A nanobody for an Enterococcus FeS cluster biogenesis protein

The surface that this nanobody covers has two neighbouring parts: a short helix rich in histidine and methionine, and a strand near the C-terminus that offers both backbone hydrogen bonds and hydrophobic side chains. The target is an FeS cluster biogenesis domain-containing protein from Enterococcus. All structures and outcomes here are computed predictions, not measurements, and real binding may differ.

Target sequence: MKITVDEAAKEKISAHLGAGKLLLLTFEDGVGAYSQHAMIHMQTQFSINIISSEMERTDYDEKIPSEIGDFWIKGYSKEDLQEEIRIKFNPRLSTFSLSGEGGMIDDNMGFIDFTKN

Starting nanobody: QVQLVESGGGSVQAGGSLRLSCAASGSTSSILLMGWFRQAPGKEREGVAALSVSTGTTYYANSVKGRFTVSLDNAKNTVYLQMNSLKPEDTALYYCAALAPSEDEDDAGVLYMYWGQGTQVTVSA

Backbone model:
Amino acid sequence: MKITVDEAAKEKISAHLGAGKLLLLTFEDGVGAYSQHAMIHMQTQFSINIISSEMERTDYDEKIPSEIGDFWIKGYSKEDLQEEIRIKFNPRLSTFSLSGEGGMIDDNMGFIDFTKN
Amino acid sequence: QVQLVESGGGSVQAGGSLRLSCAASGSTSSILLMGWFRQAPGKEREGVAALSVSTGTTYYANSVKGRFTVSLDNAKNTVYLQMNSLKPEDTALYYCAALAPSEDEDDAGVLYMYWGQGTQVTVSA
């Protein structure tokens, strides 16, 4: 599996990366430290999360490579993903999307930085 | 920016009740969700309860459903967690959290999870 990230999305996400930071691609099923069922109310199936490397991530046991680093995932969420997946950012709508070779997966992704104090 | 201050933690016997409060200040008009997380020693932080600010819809972890109630006083920008029928396994550091967009124009499309400092809840057998 691999993730491609368009230039607009790369700029947004990379601004939140740095030493001691990790990327997650979170299936919003309420399982784990970084998923909330409340995201269903916002019609979000997947989120991009930024966490610190010392934060707990027991449920995030697999990773997918990308040009901006590995995205850690809950391994069972692979069933809702595809082999080649793409993250895009629409600057006009200020929204992230996730698509694969089979089409759109989520056109309203979350992007949540959990390292904000 | 959003600042969160929790209060109401303490020690209680099993079967007892506590009410936690979390006052939000700063740029509170853009908050989308408010809620509560907890972390017990040696365990991962977990979501406990959340409330959508726009709709008032509430969400609960299965372990607390029927025992805990989250509510919001919009006039005071304060979220509450009423905890009834407390068990020793509810012992944890409880954090208030708020999900809000950044005020920075360069961060359009980004949501931040703002955290309080935490308030300890200890439930004795």

Residues are numbered sequentially along each chain, not by an antibody scheme. In the starting model, the binder's third complementarity-determining loop, CDR3, runs along the target strand. The backbone of binder L111 pairs with target F111 and D113, and that of binder M113 with target D113. Earlier in the loop, binder D106, D107 and A108 make hydrogen bonds to a helix bearing target K12 and H16. Binder L33 in CDR1 and Y59 in CDR2 meet the short helix around target A38, while framework residues E44 and W115 touch target loops.

Each mutant is made from and compared with the working design, the best so far, which is initially the starting nanobody.

Mutant 1. Following M113I and Y114F, predicted affinity for the target decreases relative to the working design. Binder M113 normally rests against target F114, and binder Y114 against target K116; the mutant cannot be placed on the target with confidence. Isoleucine adds a branch beside the paired backbone and phenylalanine removes a hydroxyl, but their effects cannot be separated here.

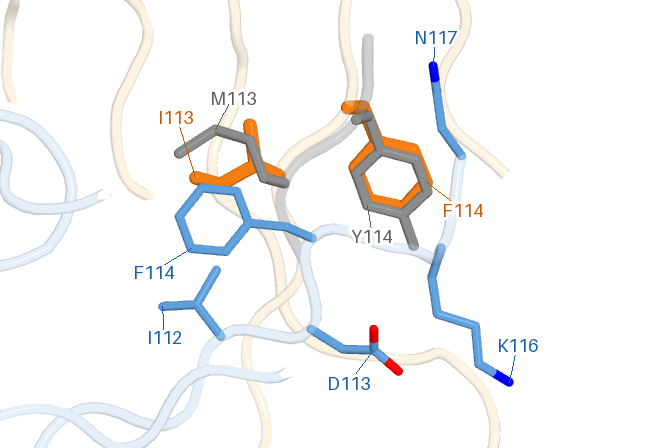
M113I and Y114F near target D113, F114 and K116, with old side chains in gray, new ones in orange and target residues in blue. Dashes in these pictures mark polar contacts in a single prediction; the description keeps to bonds found in a majority of the models.

Mutant 2. All told, the L99V mutant is predicted to bind more weakly. Binder L99, in CDR3, lies against I112 of the target strand, and with valine no reliable complex emerges. The shorter side chain may fail to reach its hydrophobic partner.

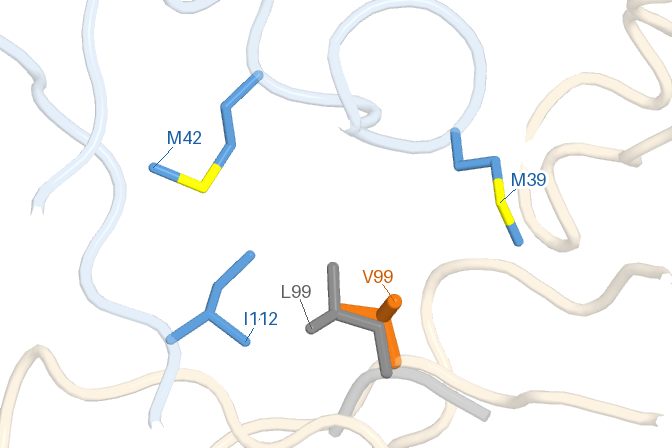
L99V with target M39, M42 and I112.

Mutant 3. The modelled interface after T57Q is plausibly as stable as before. Threonine and glutamine alike only graze target H41 from this CDR2 position. Elsewhere, binder L33 gains contact with target M42 and binder L99 with target M39, without evident benefit. The working design keeps T57.

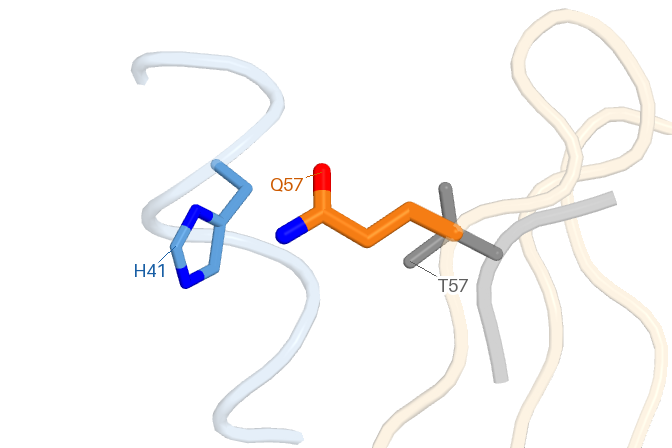
T57Q beside target H41.

Mutant 4. The way I read the prediction, L99F is a loss for binding. The leucine that meets target I112 becomes an aromatic ring, and the binder's position turns uncertain. Since a smaller and a larger hydrophobic residue both fare worse, this site seems to select for the size and shape of leucine.

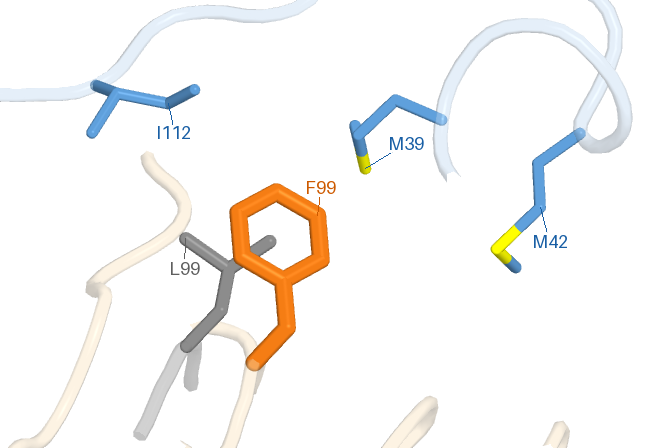
L99F with target M39, M42 and I112.

Mutant 5. With L99V and L111I together, computed affinity falls. Both original leucines engage the target strand, L99 through its side chain and L111 through its backbone, and the mutant has no dependable bound arrangement. L99V is already unfavourable alone, so the pair says little about L111I.

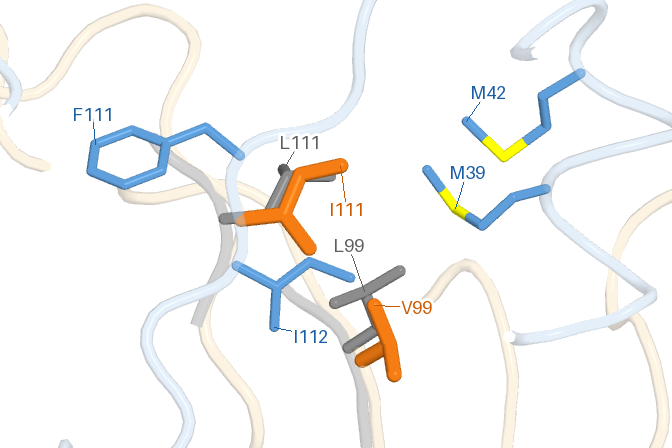
L99V and L111I among target M39, M42, F111 and I112.

Mutant 6. Overall, the mutant carrying S54A and Y112F is expected to bind more weakly. Binder S54, in CDR2, has no lasting target contact, whereas Y112, in CDR3, lies against target H16, D113 and K116. Those polar neighbours could favour a tyrosine hydroxyl, but neither replacement is tested alone and the new contacts cannot be established.

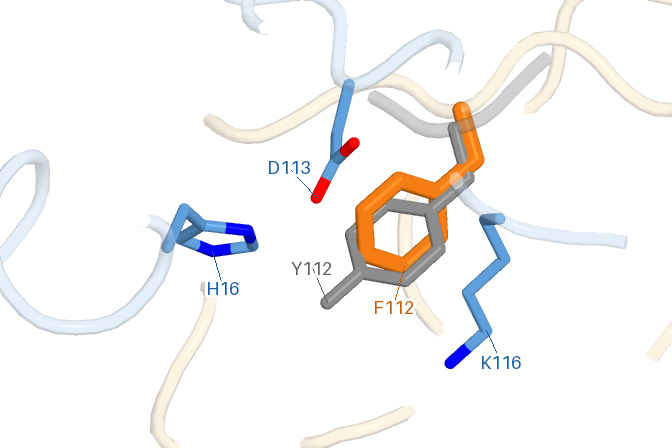
Y112F with target H16, D113 and K116.

Mutant 7. After L32I, the predicted interface is about as stable as before. This CDR1 leucine just brushes target M42, and isoleucine settles more fully against it. Closer hydrophobic contact here brings no clear advantage, and the replacement is not kept.

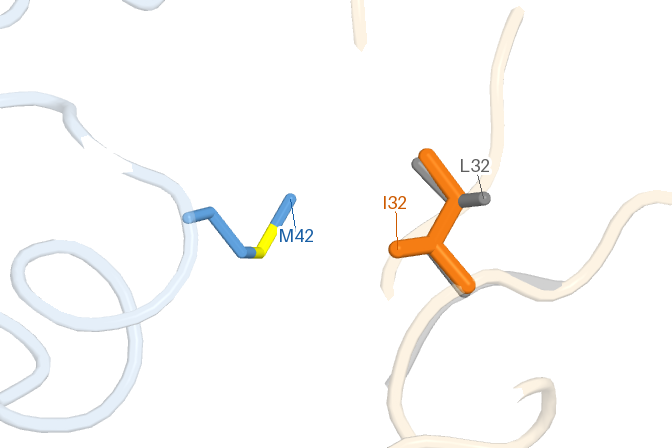
L32I beside target M42.

Mutant 8. As I see it, Y114V is a predicted loss for binding. The ring of binder Y114 lies along target K116, a common way to cover the hydrocarbon stem of a lysine. Valine is probably too short to do the same, although the mutant's placement is too uncertain to confirm this.

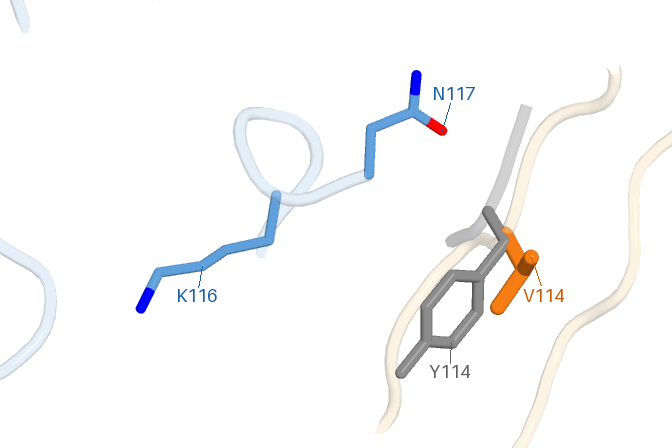
Y114V with target K116 and N117.

Mutant 9. Following V110L, modelled affinity drops below that of the working design. Binder V110 sits against target F111, just before the paired stretch of CDR3. With leucine the model finds no convincing fit, which suggests limited room for a longer side chain.

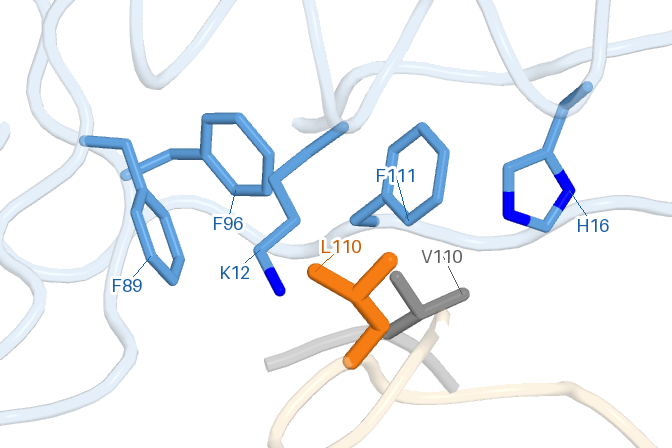
V110L among target K12, H16, F89, F96 and F111.

Mutant 10. Taken together, L33R and Y112P give a mutant predicted to bind more weakly, with no well-defined complex. Arginine puts a charge where binder L33 touches the methyl group of target A38. Proline removes the ring that meets target H16, D113 and K116, and constrains the backbone between two strand-pairing residues. Either change could be responsible.

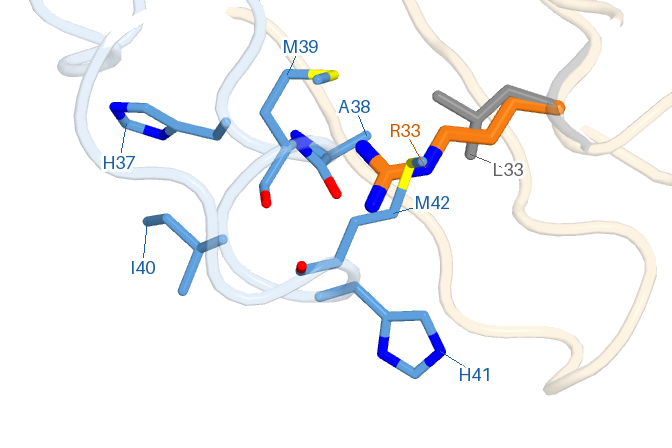
L33R laid onto the earlier design's pose, beside target H37 through M42.

Mutant 11. The computed interface after G109E and Y112Q is plausibly less stable. Binder G109, in CDR3, lightly touches target F89, S94, F96 and F111, a largely aromatic patch that may not accommodate a charged side chain. Glutamine meanwhile gives up the packing surface of the Y112 ring. The mutant yields no trustworthy geometry, and neither replacement can be singled out.

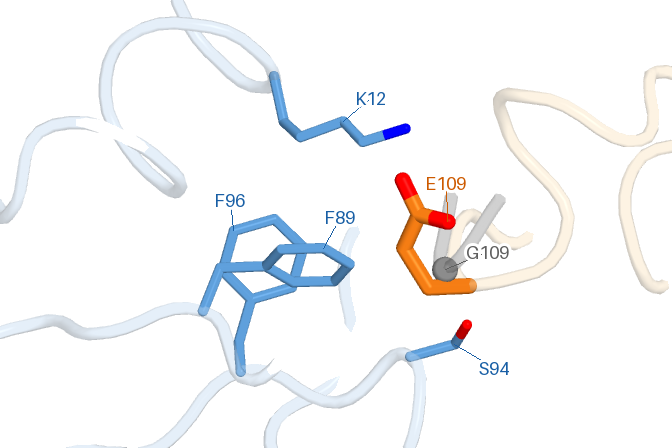
G109E with target K12, F89, S94 and F96.

Mutant 12. To my eye, M34L is a non-event for predicted binding. Neither methionine nor leucine at this CDR1 position makes a persistent contact with the target, consistent with the lack of effect. The working design remains the starting nanobody.

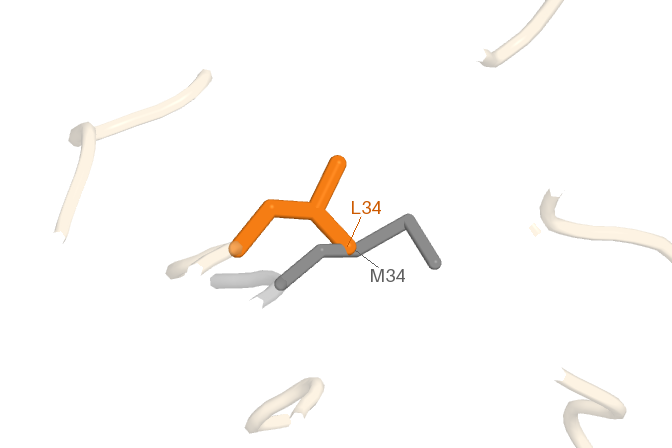
M34L, with no target residue close enough to be drawn.

Mutant 13. Following M113W, predicted affinity is maintained. Tryptophan keeps the contact with target F114 and reaches target Q36, while binder L33 and L99 both pick up target M39. However, position 113 loses its backbone hydrogen bond to target D113, and binder Y112 leaves target H16. The gains and losses appear to cancel, and M113 stays.

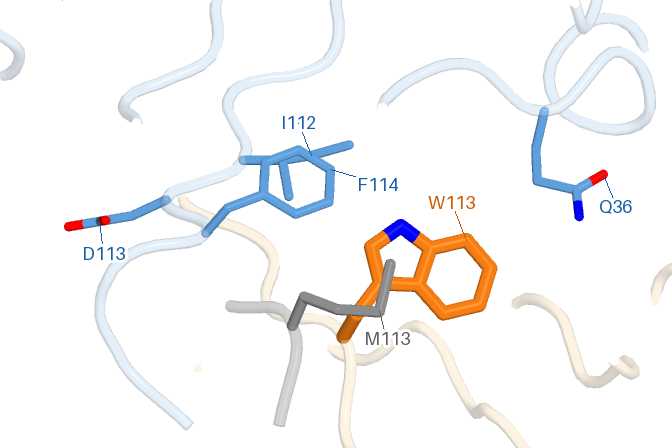
M113W with target Q36, I112, D113 and F114.

Mutant 14. All told, the M113L mutant binds more weakly in the model. Where methionine pairs with target D113 and leans on target F114, leucine gives no secure placement. Hydrophobicity alone is evidently insufficient: flexible methionine and flat tryptophan may adapt to this surface in ways that a compact, branched side chain cannot.

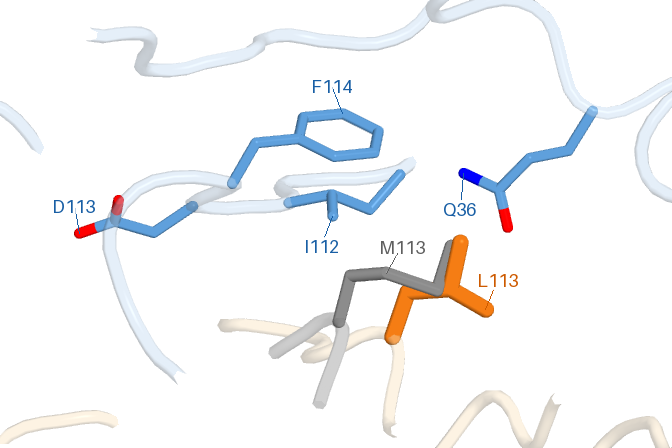
M113L with target Q36, I112, D113 and F114.

Mutant 15. The modelled interface after S52I is plausibly more stable. Serine at this CDR2 position makes no consistent contact, but isoleucine reaches H41 on the target's short helix. Covering the histidine ring with a nonpolar side chain seems to outweigh the contacts lost between binder L33 and target A38 and between binder Y59 and target H37. S52I enters the working design.

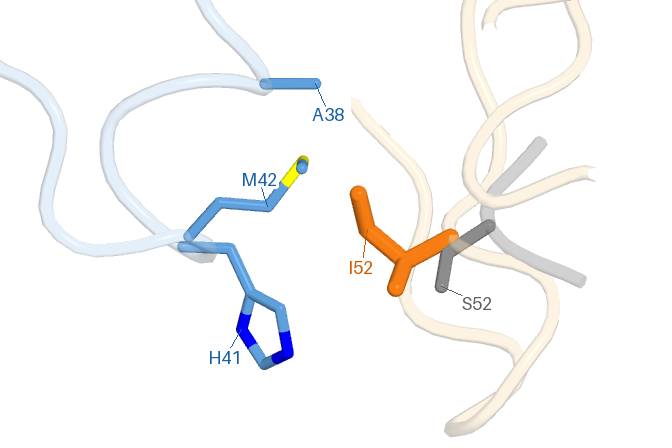
S52I with target A38, H41 and M42.

Mutant 16. The way I see it, L111F is a predicted gain for binding. In the working design, binder L111 touches target I112 and pairs with the backbone of target F111 and D113. Phenylalanine preserves all of this and also reaches target M39, so its larger ring plausibly bridges strand and helix. Binder L33 and Y59 regain target A38 and H37 respectively, while binder V110 loses a contact with target H16. L111F is carried forward with S52I.

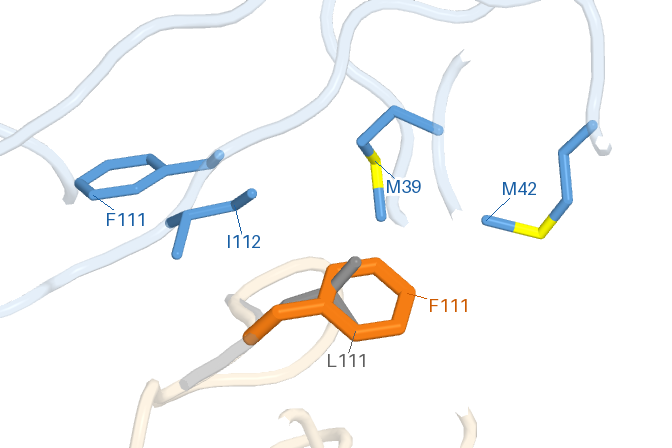
L111F among target M39, M42, F111 and I112.

Mutant 17. Following M34L and Y59H, computed affinity increases over that of the working design. Binder position 34 still makes no lasting contact, and histidine at 59 rests on target H37 as tyrosine does, so the contacts do not explain the gain. The neutral result for M34L alone points toward Y59H, but it comes from a different background. Both replacements are kept.

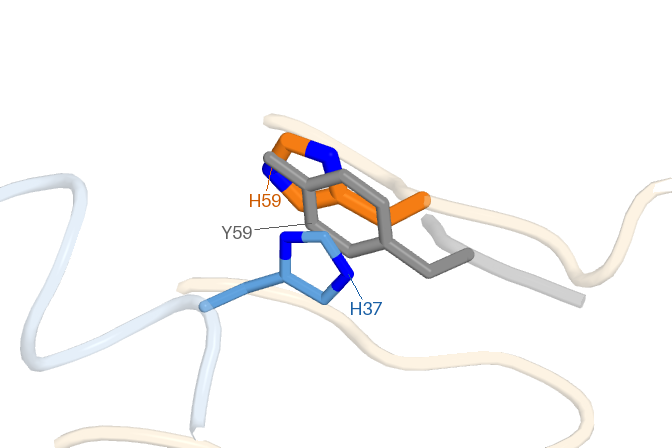
Y59H beside target H37.

Mutant 18. On balance, the binder's F111E mutant is expected to bind more weakly. Glutamate retains the backbone pairing and forms a hydrogen bond to target H41, but gives up the packing against target M39 and I112. Binder L33 also gains target I40, and binder E44 bonds to the backbone of target R57. These additions apparently cannot repay the exchange of a ring for a charge between hydrophobic neighbours, and phenylalanine stays.

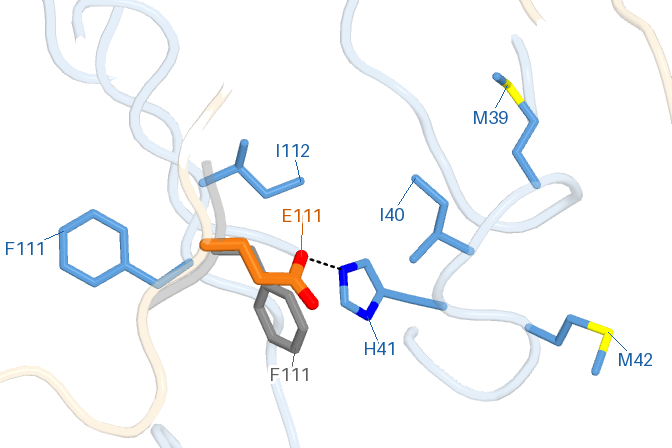
Binder F111E with target M39, H41, M42, F111 and I112.

The best design overall is mutant 17, which carries M34L, S52I, Y59H and L111F. Its predicted binding is far better than that of the starting nanobody, although confidence in the modelled interface is only moderate.

Final nanobody: QVQLVESGGGSVQAGGSLRLSCAASGSTSSILLLGWFRQAPGKEREGVAALIVSTGTTHYANSVKGRFTVSLDNAKNTVYLQMNSLKPEDTALYYCAALAPSEDEDDAGVFYMYWGQGTQVTVSA

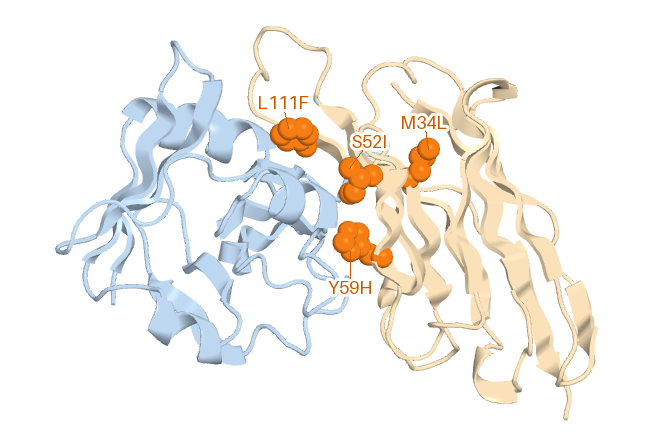
The whole final complex, with the target in pale blue, the binder in pale orange and side chains that differ from the start as orange spheres.

Against this target, the predictions favour a CDR3 that pairs with the backbone of target F111 and D113 and surrounds that pairing with well-fitted side chains. Binder position 111 does best with an aromatic ring spanning target M39 and I112. Around it, the model favours leucine at 99 against target I112, valine at 110 against target F111, and tyrosine at 114 along target K116. Methionine at 113 suits target F114, with tryptophan tolerated. Binder Y112 also seems worth keeping, though it is only ever replaced alongside another residue.

On the target's short helix, the predictions favour hydrophobic isoleucine at binder position 52, which in the final model touches target H37, A38 and H41. It is supported by binder L33 on target A38 and by binder H59, introduced together with L34, on target H37.

The changes to avoid, on the same computed evidence, are a negative charge at binder position 111, valine or phenylalanine at 99, leucine at 110 or 113, and a small side chain such as valine at 114. Along the target strand, even an exchange of one hydrophobic residue for another can weaken predicted binding, so shape deserves as much attention as polarity.